# Mutating an antibody Fv against a YdhG-like protein

The target was a YdhG-like domain-containing protein from the Terrabacteria group: MATSNIDDYIAAQAESLQPVLQKIRQTIRAAAPDATEKISYGMPTFWQGTNLIHFAAFKNHIGIYPGGRAPAVFADRLKNYKTSKGTIQLPFDQPIDYQLISDIVVWRLAQQTTGGYSA

The starting binder was an antibody Fv: VH: QVQLQESGPGLVKPSQTLSLTCTVSAYSVSSRVSWNWIRQHPGKGLEWIGYIWLYGNTYYNPSLKSRVTISRDTSKNQFSLKLSSVTAADTAVYYCAREGDDTQTLSWGQGTTLTVSS VL: DIQMTQSPSSLSASVGDRVTITCRASQNVGNELAWYQQKPGKVPKPLIYSASNLESGVPSRFSGSGSGTDFTLTISSLQPEDVATYFCHQDYFDHETFGAGTKLELK

Computed backbone of the complex, before any changes:
């Protein structure tokens, strides 16, 4: 996957996944209108002073990499998902919860402005 | 004050399964933090083994993943490490550690020495 | 998989010296980096969280800086009780990594 931007990344995915990936992208852009897009870790990434959030398509799920301790903070909403301290797996056999993604991005931005992990 | 106490056999023969338990006091093992195992070989650095956290999800060091199981027993407020097919290379001090709520840094138990020898 | 490279592996310094230890992540970890101190015969103790914040009770001569991939721990004026091995630690994704450690000794 020799991609340098999110457009090319999404275009390289299975045709059936492209609308979901575009909607995730648009959801993040709407929540973080000043963030810039890039590829980091081989994944679509939104950057605003630091890597804000990554997302990627895998065989059976969308991977969300929200940064901070978002999975701990949002734990009550994540009971039915496989998670680690820094990852959330959104399986394809369930509707994607775009509001969750938006709420995480908003929380990450607020964390940055209050001096969370950024100096 | 949260306290962590490792317990285990001290000595294990090659090819056996190492089994260690961390007893947690003054804090629930079901809380929203990671519960970690880390080891330190004699005179060497720290090696993260893995953790268990929310809803029983586990994550392991890729170099050890095929031999490692971490589990927890909420009724005893404990979490445990099993490491199979041990060799002398597994001789180390084994620590359990809890992720801090505020700083996300680790609070470490006292450690328990595990020697693999025939 | 994120690798952490610490430099130097060991150093000797005199009381009062400024000591600098570096840690490089193989990929951007934001500020999700901590520093630990392990004195001889003791368990590791956190010093710095989120790259630059002092843990409670840590002397102000310790400071951390950096973000992304390049991080530094500084001791502004070395004291005898600072003899220890220092480890950096990242937990950006689902796996954690320690640096190999820097052994600090008195000259």
């Amino acid at each position: 996957m020799a991609t340098s931007n999110i457009d090319d990344y999404i275009a390289a995915q299975a045709e059936s996944l492209q609308p979901v990936l575009q909607k995730i992208r648009q959801t993040i852009r709407a929540a973080a209108p000043d963030a810039t897009e890039k590829i980091s870790y081989g994944m679509p990434t939104f950057w605003q002073g630091t890597n804000l959030i990554h997302f990627a398509a895998f065989k059976n799920h969308i991977g969300i990499y929200p940064g901070g301790r978002a999975p701990a903070v949002f734990a009550d909403r994540l009971k039915n998902y496989k998670t680690s301290k820094g990852t959330i797996q959104l399986p394809f056999d369930q509707p994607i919860d775009y509001q969750l993604i938006s709420d995480i991005v908003v929380w990450r931005l607020a964390q940055q402005t209050t001096g969370g992990y950024s100096a | 004050q949260v306290q962590l106490q490792e317990s285990g056999p001290g000595l294990v023969k090659p090819s056996q399964t190492l089994s260690l338990t961390c007893t947690v006091s003054a804090y629930s093992v079901s809380s929203r933090v990671s519960w970690n195992w880390i080891r330190q070989h004699p005179g060497k650095g720290l090696e993260w083994i893995g953790y268990i956290w929310l809803y029983g999800n586990t994550y392991y060091n890729p170099s050890l993943k095929s031999r490692v199981t971490i589990s927890r027993d909420t009724s005893k407020n404990q979490f445990s490490l099993k490491l199979s097919s041990v060799t002398a290379a597994d001789t180390a001090v084994y620590y359990c550690a809890r992720e801090g709520d505020d700083t996300q840094t680790l609070s470490w138990g006292q450690g328990t020495t595990l020697t693999v020898s025939s | 998989d994120i690798q952490m490279t610490q430099s130097p592996s060991s150093l000797s310094a005199s009381v009062g010296d400024r000591v600098t230890i570096t840690c490089r992540a193989s990929q951007n970890v934001g500020n999700e980096l901590a520093w630990y101190q392990q004195k001889p015969g003791k368990v590791p103790k956190p010093l710095i969280y989120s790259a630059s914040n002092l843990e409670s009770g840590v002397p102000s001569r310790f400071s951390g800086s950096g973000s992304g991939t390049d991080f530094t721990l500084t001791i502004s004026s070395l004291q005898p009780e600072d003899v220890a091995t220092y480890f950096c630690h990242q937990d950006y994704f689902d796996h954690e990594t320690f640096g190999a450690g820097t052994k600090l000794e008195l000259k």

The site included target loop residues Y41, R69 and T83 to K85, helical P71 to D76, and strand residues M43, H54 and Y65. The heavy chain covered the helical patch, the light chain met target Y41 and the strands, and both reached target K85.

Residues are numbered sequentially along each chain, and each variant was compared with its parent, the best design up to that point. All structures and binding effects were computed rather than measured, so they may be mistaken.

## 1. Light D94I

Light D94, in CDR-L3, rested against target T87. With isoleucine there, the variant was predicted to bind more weakly, and the parent was kept. Light I94 still met target T87, but neighboring light F93 lost target H54. The branched side chain may have disturbed the loop's fit.

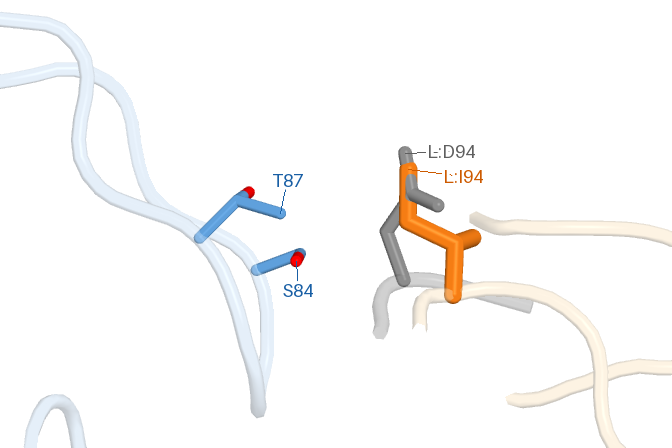
Light D94I near target S84 and T87, with the old side chain gray, the new one orange and target residues blue. Here and below, any dashes link polar atoms that lie close in one sampled model; the discussion ignores those that don't recur across predictions.

## 2. Heavy L54I

Heavy L54, in CDR-H2, lay against target A75. Isoleucine left predicted binding about the same and was not adopted. It only grazed that alanine, suggesting that this small hydrophobic contact contributed little.

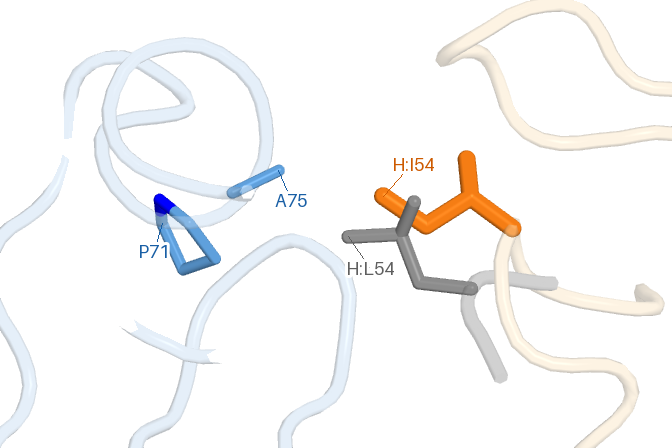
Heavy L54I beside target P71 and A75.

## 3. Heavy Y59N

Heavy Y59, in CDR-H2, touched target T83 and S84 and hydrogen-bonded to the T83 backbone. The asparagine variant was predicted to bind more tightly and became the parent.

Heavy N59 retained only target S84, but heavy N57 now touched and hydrogen-bonded to target T83, and heavy Y55 reached target L78. Removing the bulky ring probably let its neighbors settle closer.

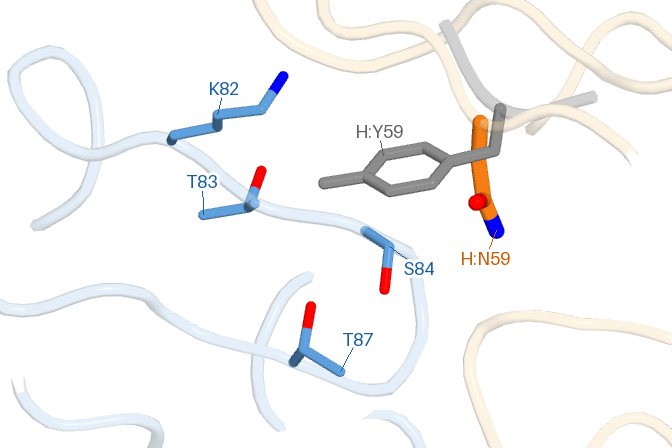
Heavy Y59N with target K82, T83, S84 and T87.

## 4. Light F93I

In the parent, light F93 of CDR-L3 contacted target Y41, M43 and Y65. Tighter binding was predicted with isoleucine, which was carried forward. Light I93 kept both tyrosine contacts and exchanged target M43 for H54. A compact aliphatic group may have fitted among these rings more easily than another ring.

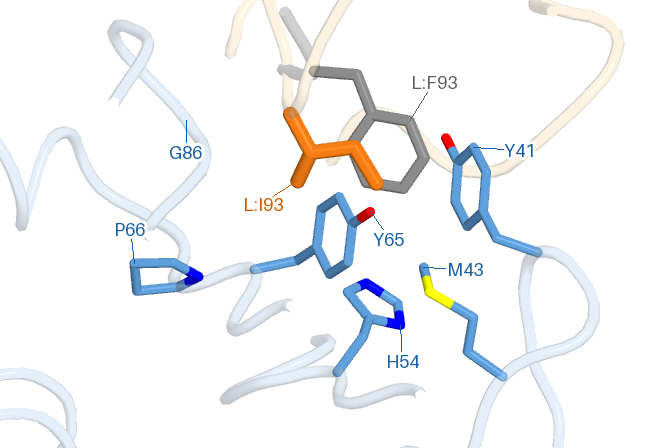
Light F93I among target Y41, M43, H54 and Y65.

## 5. Heavy W53D, heavy Y55W and light Y92R

In CDR-H2, heavy W53 spanned target P71, A72 and T83 to K85, while heavy Y55 met target A75, L78 and K79. Each also hydrogen-bonded to target backbone. Light Y92, in CDR-L3, touched target Y41 and hydrogen-bonded to target H54.

This variant was predicted to bind far more weakly and was discarded. It could not be placed reliably on the target. Replacing a broad indole with a small carboxylate plausibly cost much packing, but no mutation was tested alone.

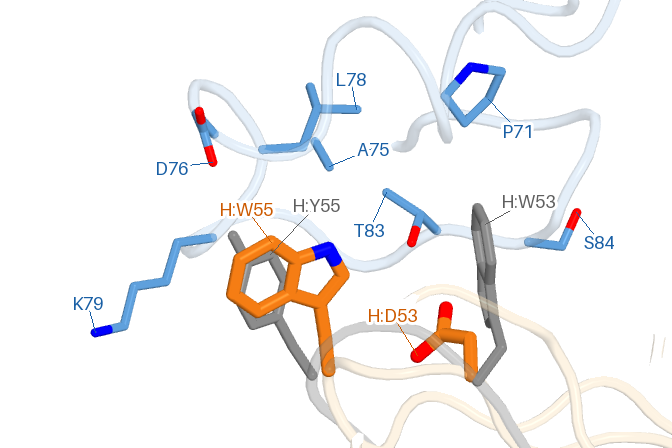
Heavy Y55W and W53D laid onto the parent's pose, near target P71, A75, K79 and T83.

## 6. Light N28S, G30N and D94M

In CDR-L1, the backbone of light N28 hydrogen-bonded to target Y41, and light G30 just brushed target T50. Light D94 lay against target T87. Together, the mutations were predicted to tighten binding, giving a new parent.

Light S28 preserved the backbone bond. Light N30 nestled against target T50 and N51, hydrogen-bonding to the former and to the latter's backbone. Light M94 reached target Y41, M43 and Y65, perhaps because methionine is longer and more flexible than the isoleucine tried earlier. Elsewhere, light E32 gained target Y117, light Y92 gained target G67, and the light I93 backbone bonded to target T87, while heavy Q104 lost a hydrogen bond to target R69. The gain could not be assigned to one mutation.

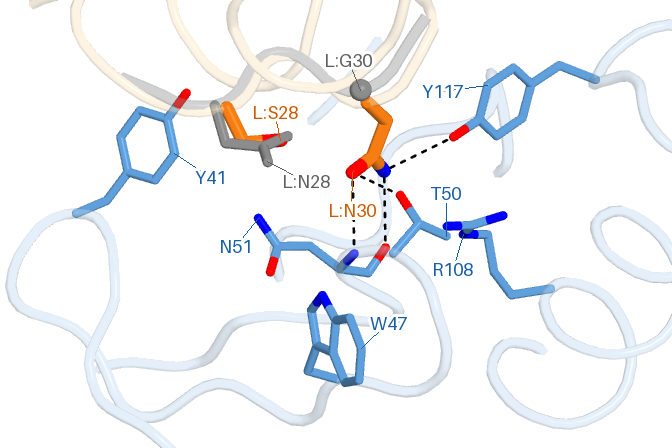
Light G30N and N28S near target Y41, T50 and N51.

## 7. Heavy Y55R, heavy Q104I and light N30V

Heavy Y55 lay along target A75, L78 and K79, heavy Q104 of CDR-H3 touched target R69, and light N30 bonded to target T50 and N51. Predicted binding weakened, so the parent stayed.

Heavy R55 kept only target K79, and light V30 only target T50. Heavy I104 and light S50 made new interactions with target Y117, while light E32 lost its own. The hydrogen bonds lost at heavy 55 and light 30 may have outweighed any gains.

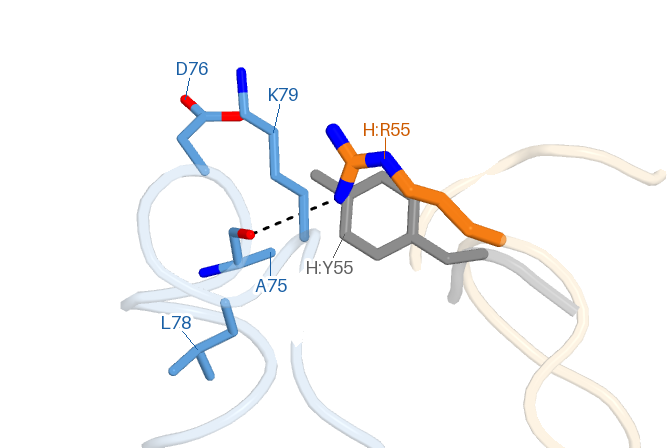
Heavy Y55R with target A75, D76, L78 and K79.

## 8. Light N30Y

Here light N30, with its hydrogen bonds to target T50 and N51, was mutated alone. The tyrosine variant was predicted to bind more weakly and was dropped. The ring touched target T50 without making either bond, and heavy Y55 lost its packing against target A75. This suggested that light 30 needed a small, well-placed polar group more than bulk.

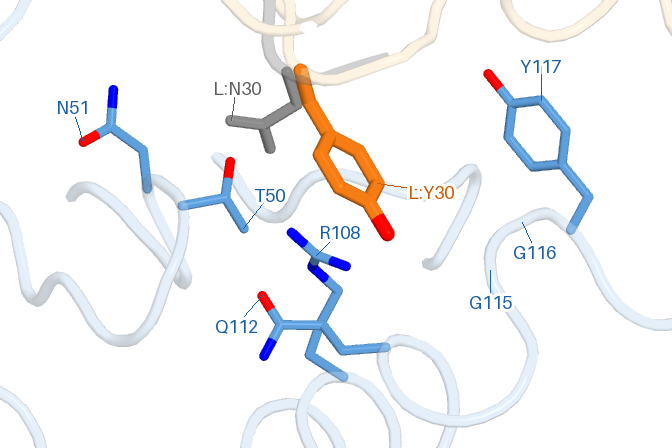
Light N30Y near target T50, N51, R108 and Y117.

## 9. Heavy Y51I

Heavy Y51, in CDR-H2, lay against target K85 and hydrogen-bonded to its backbone. Far weaker binding was predicted with isoleucine, and the parent was retained. No dependable model of the complex emerged. Isoleucine lacks both the ring and the hydroxyl, so lost packing, lost hydrogen bonding or both could have been responsible.

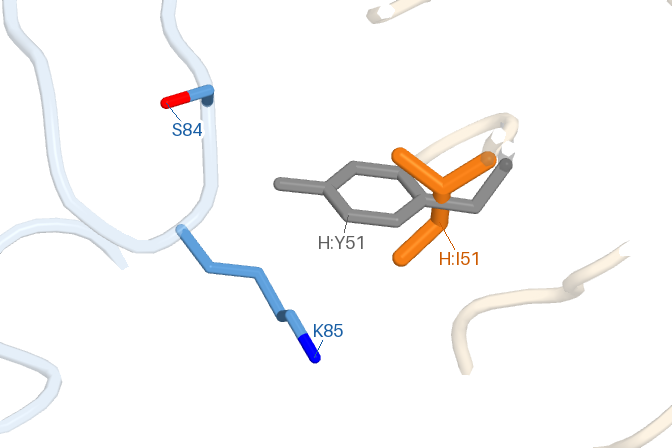
Heavy Y51I laid onto the parent's pose, beside target S84 and K85.

## 10. Heavy T58S, heavy Q104Y and light Q27M

Heavy T58, in CDR-H2, grazed target T83, and heavy Q104 touched target R69. Light Q27, in CDR-L1, contacted target Y41 and bonded to its backbone. The variant was predicted to bind about as tightly as the parent, which stayed.

Heavy S58 made no stable contact, while heavy Y104 and light M27 kept their partners. The hydrogen bond at light 27 disappeared, as did the contact between light E32 and target Y117. These changes were presumably minor or offsetting.

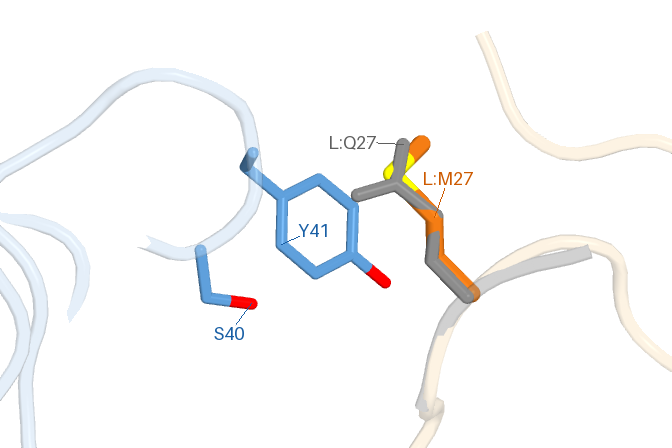
Light Q27M beside target S40 and Y41.

## 11. Light D91E

Light D91, in CDR-L3, formed salt bridges with target R69 and K85. Lengthening it to glutamate left predicted binding essentially unchanged, and aspartate was kept. Light E91 bridged only target K85, and light E32 also lost its bridge to target R69. Those two links to the arginine may therefore have added little.

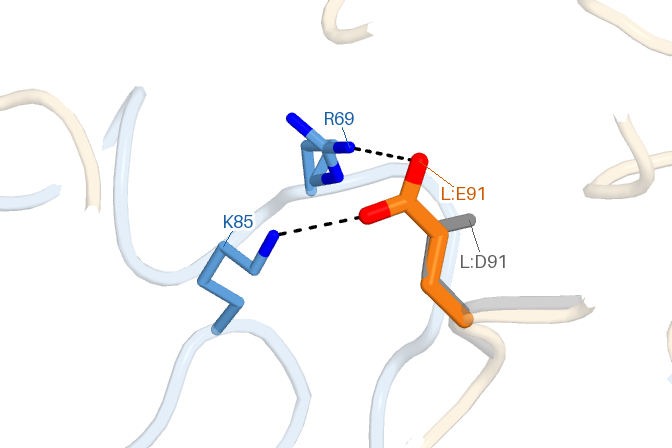
Light D91E with target R69 and K85.

## 12. Light Y49N, Y92R and E96R

Light Y49, in the framework, had no persistent target contact. Light Y92 met target Y41, G67 and H54, and light E96 of CDR-L3 formed a salt bridge with target K85.

The combination was predicted to bind much more weakly and was set aside. Its binding geometry was uncertain. Arginine at light 96 could have repelled target K85, although light Y92R, shared with variant 5, might also have contributed.

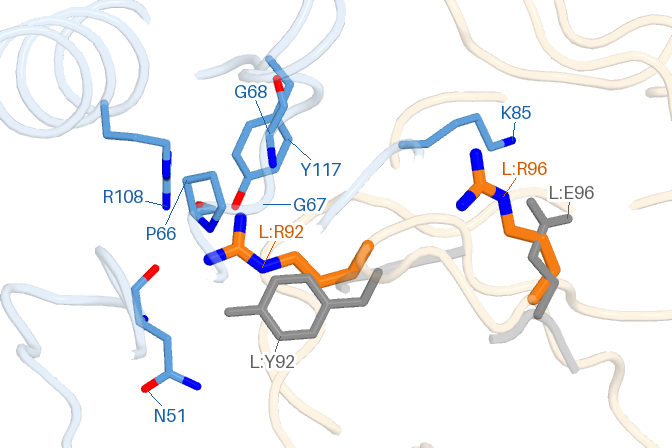
Light Y92R and E96R laid onto the parent's pose, near target N51, G67 and K85.

## 13. Heavy S34K, heavy Y51W and light Y92S

Heavy S34, in CDR-H1, and heavy Y51 both touched and hydrogen-bonded to target K85. Light Y92 contacted target Y41, G67 and H54.

Predicted binding fell sharply, leaving the parent in place. The model was too uncertain to reveal new contacts. Extra bulk and positive charge beside target K85 were plausible causes, as was removal of the light Y92 ring.

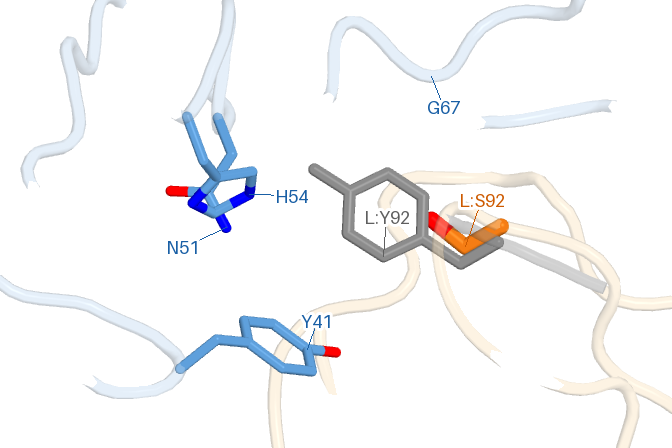
Light Y92S laid onto the parent's pose, with target Y41, N51, H54 and G67.

## 14. Heavy E99P, light N30D and light E96Q

Heavy E99, in CDR-H3, formed salt bridges with target R69 and K85. Light E96 also paired with that lysine, and light N30 bonded to target T50 and N51.

This variant was predicted to bind far more weakly and was not kept. No trustworthy bound arrangement was found. Removing two acids around target K85 seemed a likely cause, though proline could have reshaped its loop and light N30D was never isolated.

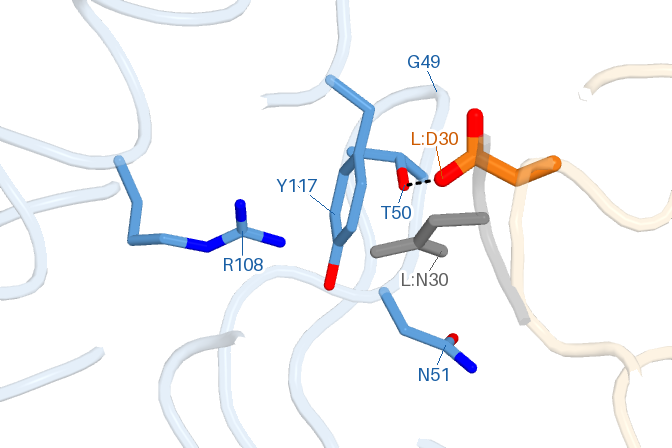
Light N30D near target T50, N51 and R108.

## The resulting design

Variant 6 was the best overall, carrying heavy Y59N and light N28S, G30N, F93I and D94M. It was predicted to bind far more tightly than the starting Fv, with a confidently modelled interface.

Its sequence was: VH: QVQLQESGPGLVKPSQTLSLTCTVSAYSVSSRVSWNWIRQHPGKGLEWIGYIWLYGNTNYNPSLKSRVTISRDTSKNQFSLKLSSVTAADTAVYYCAREGDDTQTLSWGQGTTLTVSS VL: DIQMTQSPSSLSASVGDRVTITCRASQSVNNELAWYQQKPGKVPKPLIYSASNLESGVPSRFSGSGSGTDFTLTISSLQPEDVATYFCHQDYIMHETFGAGTKLELK

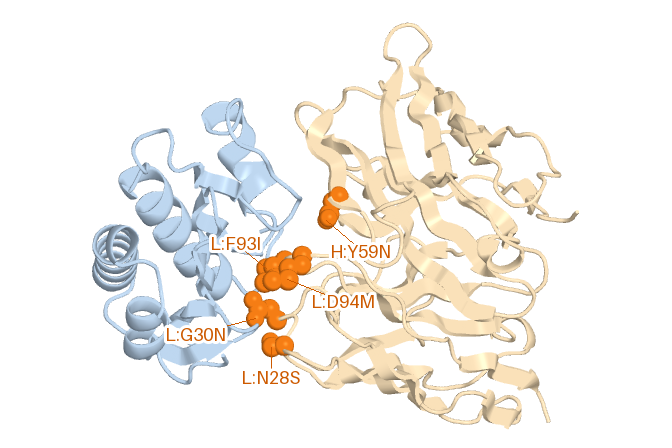
The final complex, with the target pale blue, the binder pale orange and side chains differing from the start as orange spheres.

## What the predictions favored

The predictions favored surrounding target K85 with acids at heavy 99, light 91 and light 96, plus serine at heavy 34 and tyrosine at heavy 51. Heavy Y51 had the clearest individual support, and light 91 accepted either acid. The aromatics heavy W53, heavy Y55 and light Y92 also appeared worth keeping, though they were only mutated in combinations.

Around target Y41 and Y65, the preferred design used hydrophobic isoleucine at light 93 and methionine at light 94. Asparagine suited light 30, where it bonded to target T50 and N51, and heavy 59, where it seemed to give its neighbors room.

By these predictions, a designer should avoid adding positive charge or removing acids near target K85, stripping the rings from heavy 51, heavy 53 or light 92, and trading the hydrogen bonds of light N30 for hydrophobic bulk.